# Changing a nanobody at its interface with a FeoC-like regulator

The target is a FeoC-like transcriptional regulator from Frischella, possibly a single domain of the protein. The binder is a nanobody of 119 residues, numbered sequentially along the chain rather than by an antibody scheme.

Target sequence: MLLTNIYHYIELNGRVSLLNLTRHFHLKESAIKPMLEFWVRKGKLTAINLPVSACVTNKVCADCHECDPSALQFYQLND

Starting design: QVQLVESGGGLVQAGGSLRLSCTASGRTDDIIETAWFRQAPGKEREFLATVLTFDGSTYYMDSVKGRFTISRDKGKNTVYLQMDSLKPEDTAVYYCTALDLRRIDDDYWGQGTQVTVSS

The two are predicted to dock like this:
């Protein structure tokens, strides 16, 4: 089940970026975002958006002026 | 709870078509995804296609994309699998499954329907 696999991937990995999700599931952002939003609307996930300034202090991007915006959007379980 | 019943299986010649049906009954209000799987003798169950309830979007395994089509009845109690250009390797028991929002960790499964494709 696709919706279940997305939910359990985040459950297993904790806070997961939108970039990681698109790469793992081989889905474009335009396809996977509605599924994540569905889980957010149902109160199962929380969406977290970091400012671009987080690239300067975050070890996720080695060169923050080239940081993909989807690497600053995260999802985690609402528990 | 929810009961799923598959129908439409049978014997068909290679190149033929079949349409499988999956009818849900009981407390169906919280079904959020319905999918088709198959299992050939001695093999693991294989995901084929899924449909999401909230927007009707569909997703397919590459092995069946273009040959199989999943669709949902407007009444929302029946999901179909249209199988075209059938091959002997499509011979399997076909199962429908449903994800219920109340039971995220435990999908409902039908009893399965046999599809046999002769050469």
């Amino acid at each position: 089940m696709l919706l279940t696999n997305i939910y359990h991937y985040i459950e297993l990995n904790g806070r997961v970026s939108l970039l990681n999700l698109t790469r793992h599931f081989h889905l474009k952002e335009s396809a996977i975002k509605p599924m994540l939003e569905f889980w957010v609307r149902k109160g199962k996930l929380t969406a977290i958006n970091l400012p671009v300034s987080a690239c300067v202090t975050n070890k996720v991007c080695a060169d923050c002026h080239e940081c993909d915006p989807s690497a600053l959007q995260f999802y985690q379980l609402n528990d | 709870q929810v009961q799923l019943v598959e129908s439409g299986g049978g014997l068909v010649q290679a190149g033929g078509s079949l349409r499988l049906s999956c009818t849900a009954s009981g407390r169906t209000d919280d079904i959020i995804e319905t999918a088709w799987f198959r299992q050939a003798p001695g093999k693991e169950r294989e995901f084929l296609a899924t449909v999401l309830t909230f927007d009707g979007s569909t997703y397919y395994m590459d092995s069946v994309k273009g040959r199989f089509t999943i669709s949902r009845d407007k009444g929302k109690n029946t999901v179909y699998l249209q199988m075209d250009s059938l091959k002997p390797e499509d011979t399997a028991v076909y199962y429908c499954t449903a994800l219920d929002l109340r039971r995220i960790d435990d999908d409902y499964w039908g009893q399965g329907t046999q599809v046999t494709v002769s050469s």

The nanobody sits over the target's N-terminus and nearby helices. In CDR1, Ile32 rests against the target's Leu3, Phe38 and Trp39, while Glu33 and Ala35 meet the start of the target chain. In CDR2, Leu52, Phe54 and Tyr59 gather around the target's Met35. From CDR3, Leu99, Leu101, Ile104 and Asp105 reach the target's Met1, Tyr7, His8, Trp39 and Lys42.

Every verdict on binding comes from a predicted interface, so structures and outcomes alike are computed, not measured. Each candidate makes one change to the working design, the best so far, and is compared with it.

## E33M

What does E33M do in CDR1? It makes a far poorer predicted binder. Glu33 lies against the target's Met1, Leu2 and Leu3 and hydrogen-bonds to the backbone of both leucines. The methionine candidate has no reliable pose, probably because its side chain cannot replace those bonds.

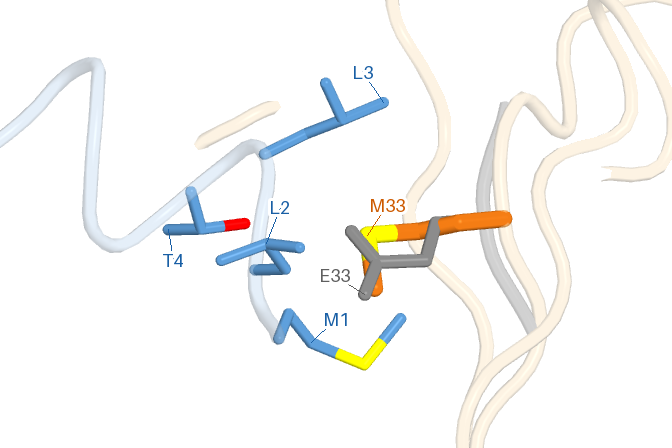
E33M, overlaid on the earlier pose, beside the target's Met1 to Thr4, with the old side chain gray, the new one orange and target residues blue. Each close-up shows one of several predicted models, with close polar atoms joined by dashes; only those that persist from model to model count as bonds in the text.

## I32M

How does the neighboring position take I32M? The candidate is a much poorer predicted binder. Ile32 fits against a hydrophobic patch made of the target's Leu3, Phe38 and Trp39. Methionine is also hydrophobic, but longer and more flexible. The model cannot place this candidate with confidence, which suggests that shape matters here.

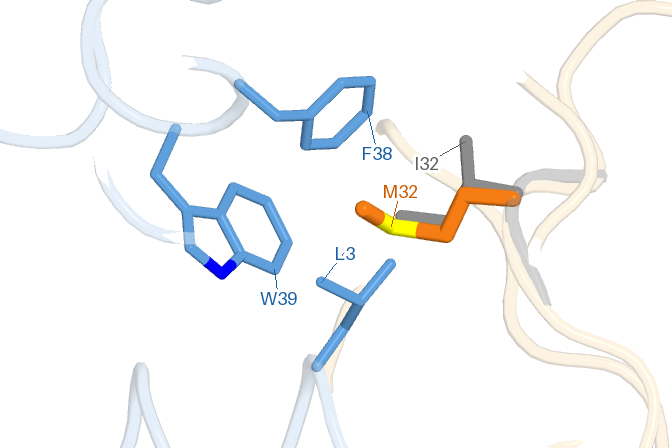
I32M, overlaid on the earlier pose, with the target's Leu3, Phe38 and Trp39.

## I32T

And what of I32T? This too is a far poorer predicted binder, with no dependable pose. Threonine branches at the beta carbon as isoleucine does, but it is shorter and carries a hydroxyl. It likely offers the target's leucine and aromatic rings too little nonpolar surface.

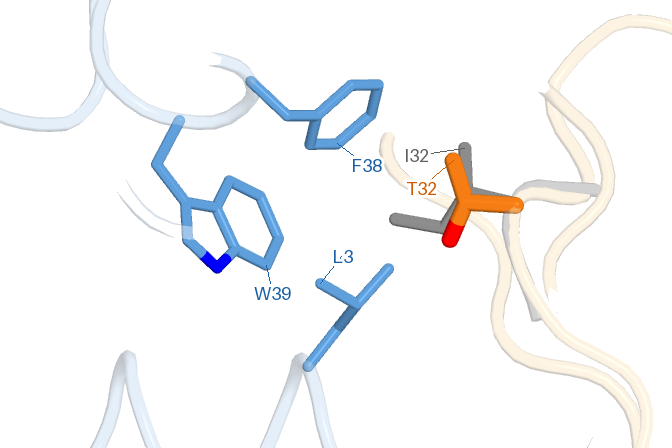
I32T, overlaid on the earlier pose, near the target's Leu3, Phe38 and Trp39.

## Y59L

What follows from Y59L in CDR2? The result is a poorer predicted binder. Tyr59 spreads across the target's Leu2, Leu27 and Met35. The candidate's position on the target is uncertain, but leucine may lack the reach and breadth to cover the same surface.

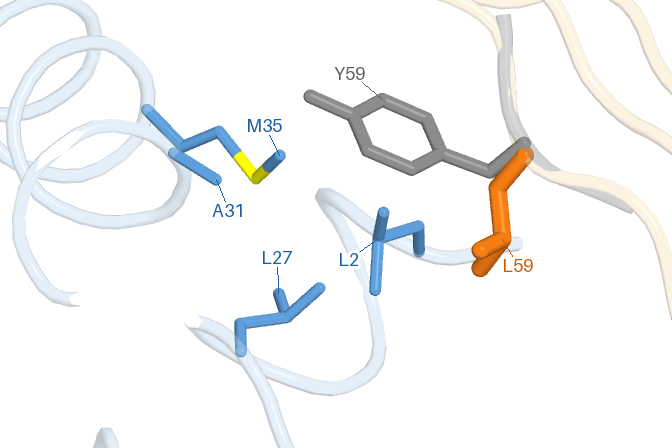
Y59L, overlaid on the earlier pose, with the target's Leu2, Leu27, Ala31 and Met35.

## A35P

How does A35P fare? It gives a much poorer predicted binder. Ala35 touches the target's Met1, and no convincing complex emerges with proline in its place. Proline restricts the backbone and lacks an amide hydrogen, so it may disturb the nanobody's own structure at the end of CDR1.

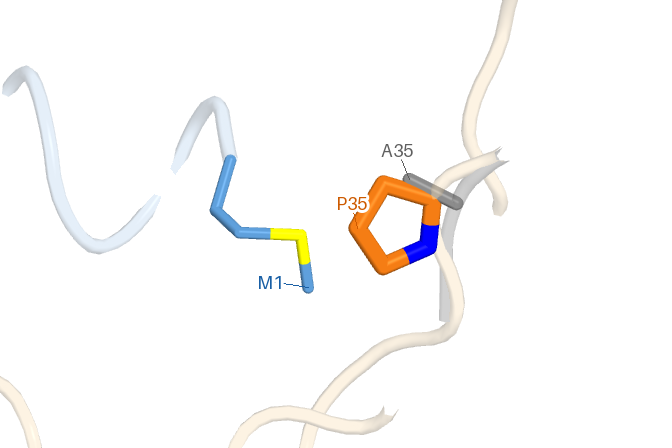
A35P, overlaid on the earlier pose, next to the target's Met1.

## L99F

What happens in CDR3 with L99F? The candidate is a far poorer predicted binder. Leu99 lies against the target's Met1, whereas the phenylalanine version cannot be placed reliably. A large, rigid ring may crowd the target's N-terminus. The starting sequence remains the working design.

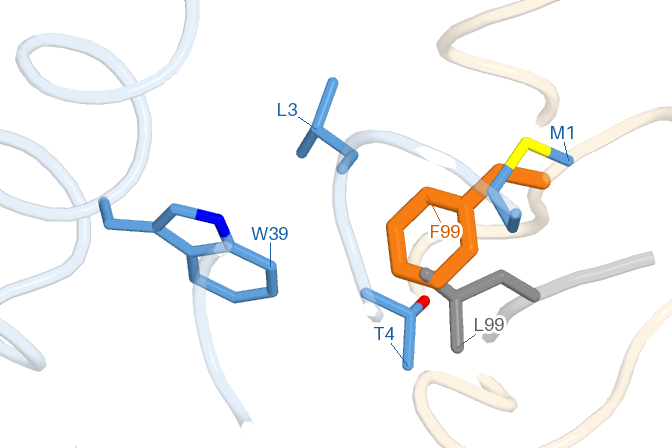
L99F with the target's Met1, Leu3, Thr4 and Trp39.

## D105R

What does reversing a charge with D105R do? It yields a better predicted binder. Asp105 hydrogen-bonds to the target's His8, while Arg105 instead forms a salt bridge with the target's Glu11. The binder's Leu99 also gains contact with Leu3. Replacing a negative charge near Glu11 with a positive one plausibly helps, and D105R joins the working design.

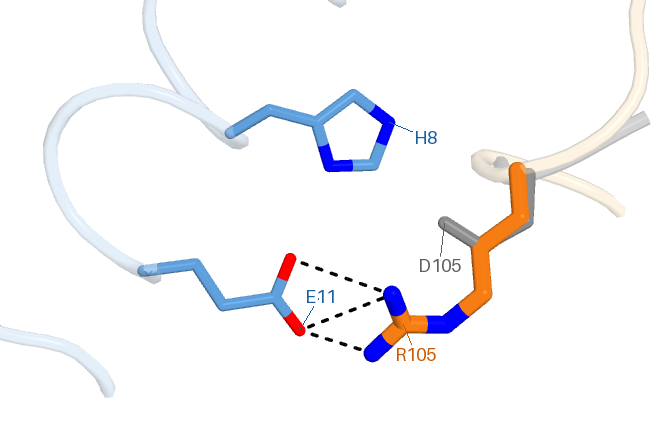
D105R beside the target's His8 and Glu11.

## I32L

What comes of I32L, which only moves a branch along the side chain? A far poorer predicted binder results. Isoleucine's fit against the target's Leu3, Phe38 and Trp39 gives way to an uncertain pose. The two residues share the same size and nonpolar character, so the position of the branch appears to matter.

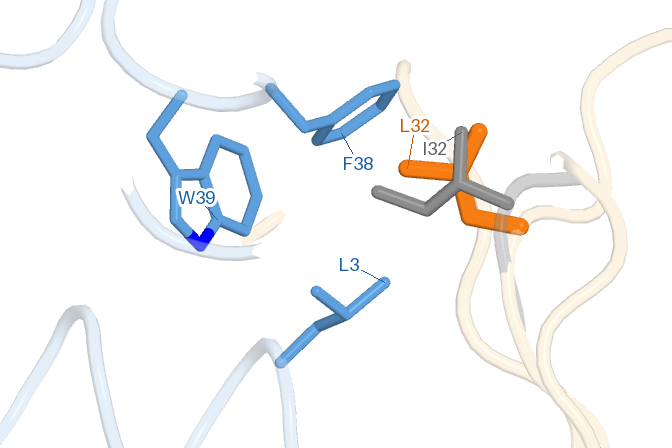
I32L against the target's Leu3, Phe38 and Trp39.

## E33Q

How does the amide of E33Q compare with the acid? It makes a much poorer predicted binder, without a trustworthy pose. Glutamine keeps the length of Glu33 but loses the charge and trades an oxygen for a hydrogen-bond donor. Together with E33M, this suggests that the backbone of the target's Leu2 and Leu3 needs a carboxylate, which suits the exposed amide groups at the start of a helix.

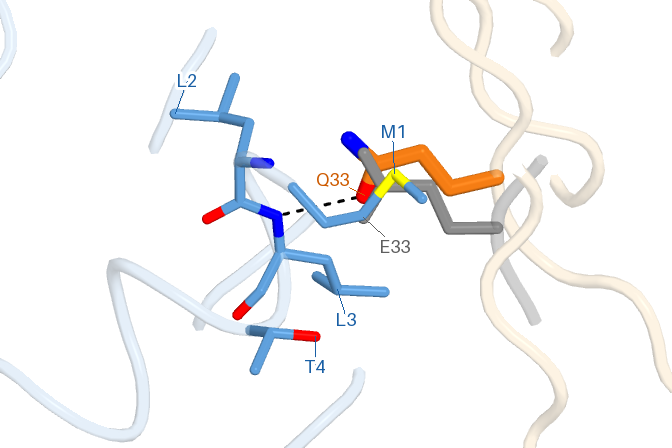
E33Q with the target's Met1, Leu2, Leu3 and Thr4.

## D107P

What does D107P bring to CDR3? The candidate is a better predicted binder. Asp107 only grazes the target's Met1 and Thr4, and Pro107 only grazes Met1, so direct contact explains little. Elsewhere, the binder's Ile104 gains a backbone hydrogen bond with Thr4. Proline may help by shaping the loop, though removing a charge could also contribute. The working design now carries D105R/D107P.

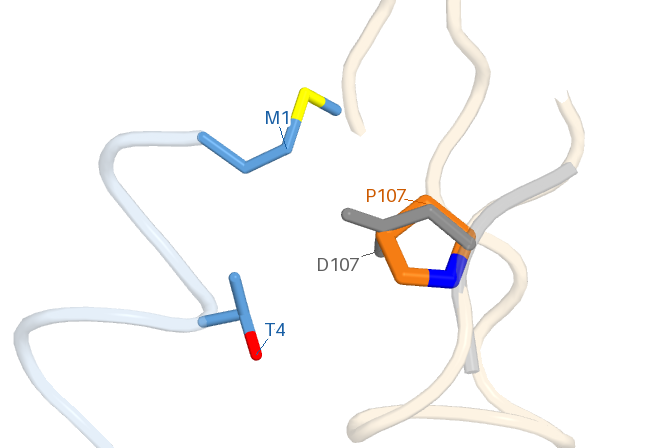
D107P near the target's Met1 and Thr4.

## I104L

Where does I104L leave the design? It is a poorer predicted binder. Ile104 lies against the target's Tyr7, Trp39 and Lys44. Leucine keeps Tyr7, Trp39 and the backbone bond with Thr4, but loses Lys44. It adds a backbone bond with His8, while the binder's Thr97 meets Met1 and Arg105 meets His8. Given these gains, the contacts do not clearly explain the decline.

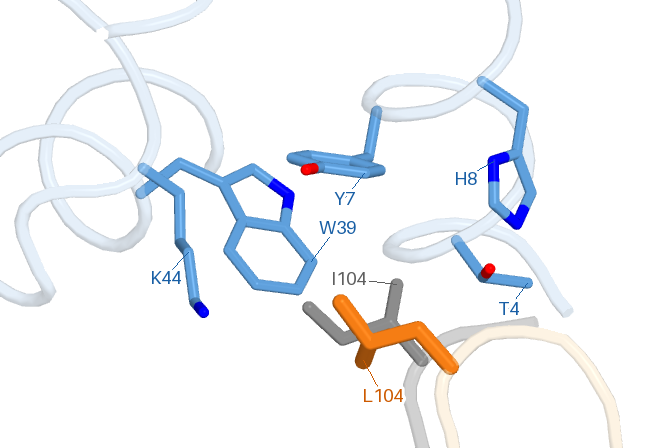
I104L among the target's Thr4, Tyr7, His8, Trp39 and Lys44.

## R105L

What is the effect of R105L? As a predicted binder, the candidate is about level with the working design. The salt bridge to the target's Glu11 disappears, and leucine settles against Tyr7 and His8 instead. Nonpolar contact seems able to stand in for the charge pair, so part of the benefit of D105R may come from removing aspartate. Arg105 stays.

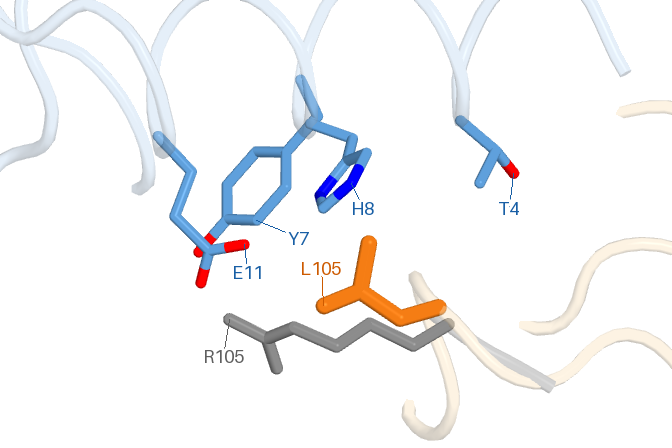
R105L with the target's Thr4, Tyr7, His8 and Glu11.

## F54D

How does CDR2 respond to F54D? The change produces a far poorer predicted binder. Phe54 covers the target's Pro34, Met35 and Phe38, a nonpolar stretch of helix. The aspartate candidate finds no secure pose, presumably because a small, charged side chain is a poor partner for that surface.

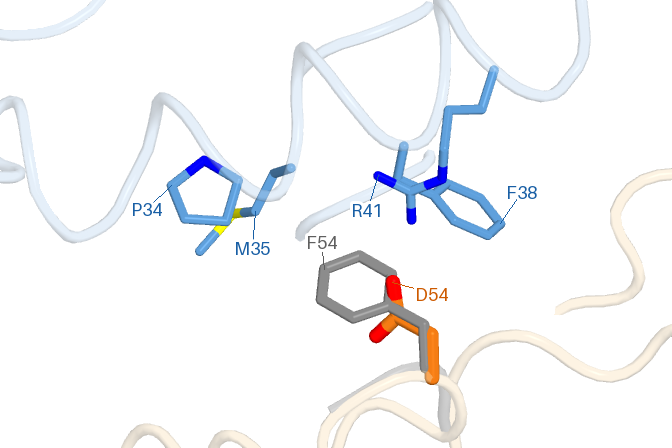
F54D, overlaid on the earlier pose, with the target's Pro34, Met35, Phe38 and Arg41.

## A98E

What about A98E, at the base of CDR3? This is a much poorer predicted binder, and its placement is unreliable. Ala98 hardly meets the target's Met1, so lost contact is an unlikely explanation. A longer, charged side chain may instead upset the packing that supports the loop.

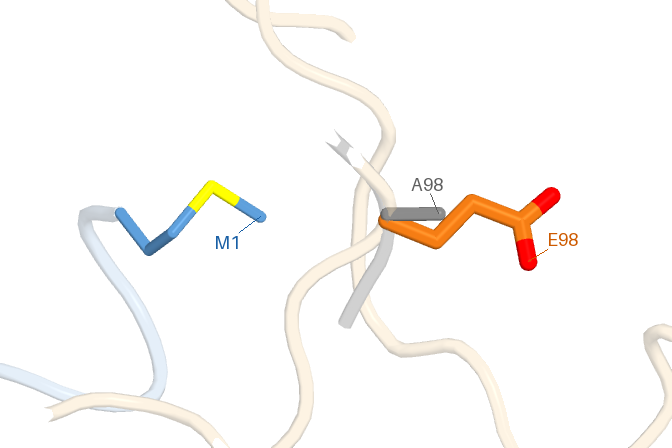
A98E, overlaid on the earlier pose, near the target's Met1.

## I32V

What does shortening the side chain with I32V do? It leaves a poorer predicted binder, though the drop is smaller than with the other changes at this position. Valine keeps the target's Leu3 and Phe38 but no longer reaches Trp39. Around it, the binder's Leu99 picks up Trp39, Leu101 picks up Phe38, and Thr97 gains Met1 as Ala35 loses it. Nonpolar beta branching seems to preserve the pose, with isoleucine's extra carbon completing the fit.

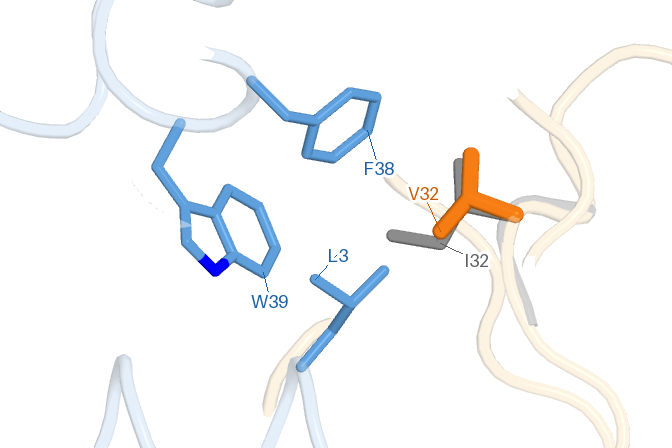
I32V beside the target's Leu3, Phe38 and Trp39.

## L99R

How does L99R turn out? The candidate is a far poorer predicted binder. In the working design, Leu99 rests on the target's Leu3 and Thr4. Arginine trades Leu3 for Met1 and hydrogen-bonds to Thr4. The binder's Glu33 gains a bond to the Thr4 backbone, and Arg105 meets His8. Ile104 now leans on Thr4 but loses its backbone bond there and its contact with Lys44. The new bonds apparently cannot make up for a bulky, charged group in this space.

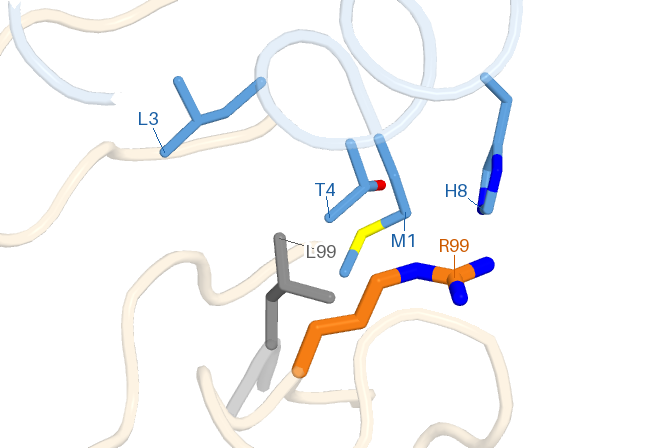
L99R with the target's Met1, Leu3, Thr4 and His8.

## L99V

And what does L99V do at the same position? It gives a better predicted binder and is kept. Valine also trades the target's Leu3 for Met1 while staying against Thr4. The binder's Glu33 gains hydrogen bonds to both the backbone and side chain of Thr4, and framework Phe37 meets Met1, although Ile104 loses its backbone bond with Thr4. Set beside phenylalanine and arginine, the result suggests that a smaller side chain lets the target's N-terminus settle in more closely.

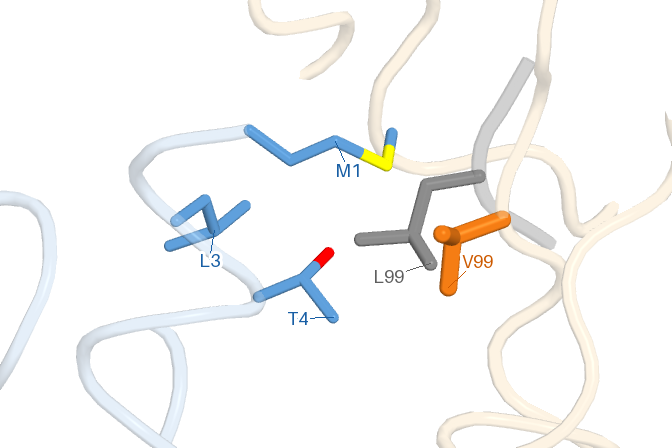
L99V against the target's Met1, Leu3 and Thr4.

## The resulting design

The best design overall carries L99V/D105R/D107P, all in CDR3. It is a far better predicted binder than the starting design, and its interface is modelled with confidence.

Final sequence: QVQLVESGGGLVQAGGSLRLSCTASGRTDDIIETAWFRQAPGKEREFLATVLTFDGSTYYMDSVKGRFTISRDKGKNTVYLQMDSLKPEDTAVYYCTAVDLRRIRDPYWGQGTQVTVSS

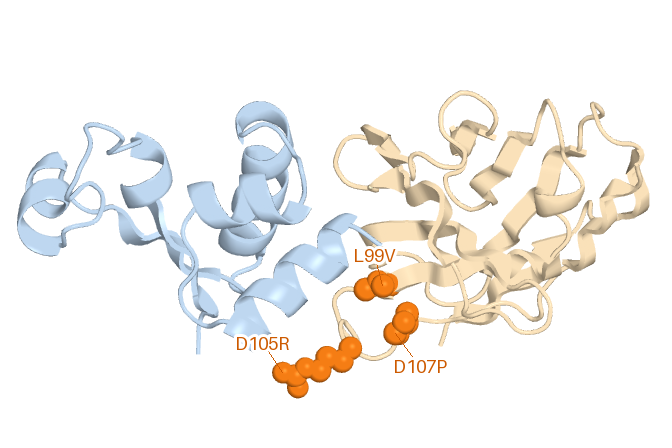
The whole final complex, with the target pale blue, the binder pale orange and the side chains that differ from the start as orange spheres.

## What does this target want from a binder?

The predictions favor a close fit around the target's N-terminus. The binder's Glu33 supplies a carboxylate for the backbone of Leu2, Leu3 and Thr4, while Ala35, Phe37, Phe47, Thr97 and Val99 surround Met1. Position 99 does best with a small, nonpolar side chain.

On the target's hydrophobic face, they favor specific shapes: isoleucine at binder position 32 against Leu3, Phe38 and Trp39, isoleucine at 104 against Tyr7 and Trp39, and the aromatic rings of Phe54 and Tyr59 around Met35. Near the target's His8 and Glu11, position 105 does about equally well with arginine or leucine. Proline is favored at 107, probably for its effect on the loop.

The predictions argue against replacing the acid at 33, bulk at 99, proline at 35, and acidic side chains at 54, 98 or 105. They also discourage treating similar residues as interchangeable, since even isoleucine to leucine lowers predicted binding at both 32 and 104.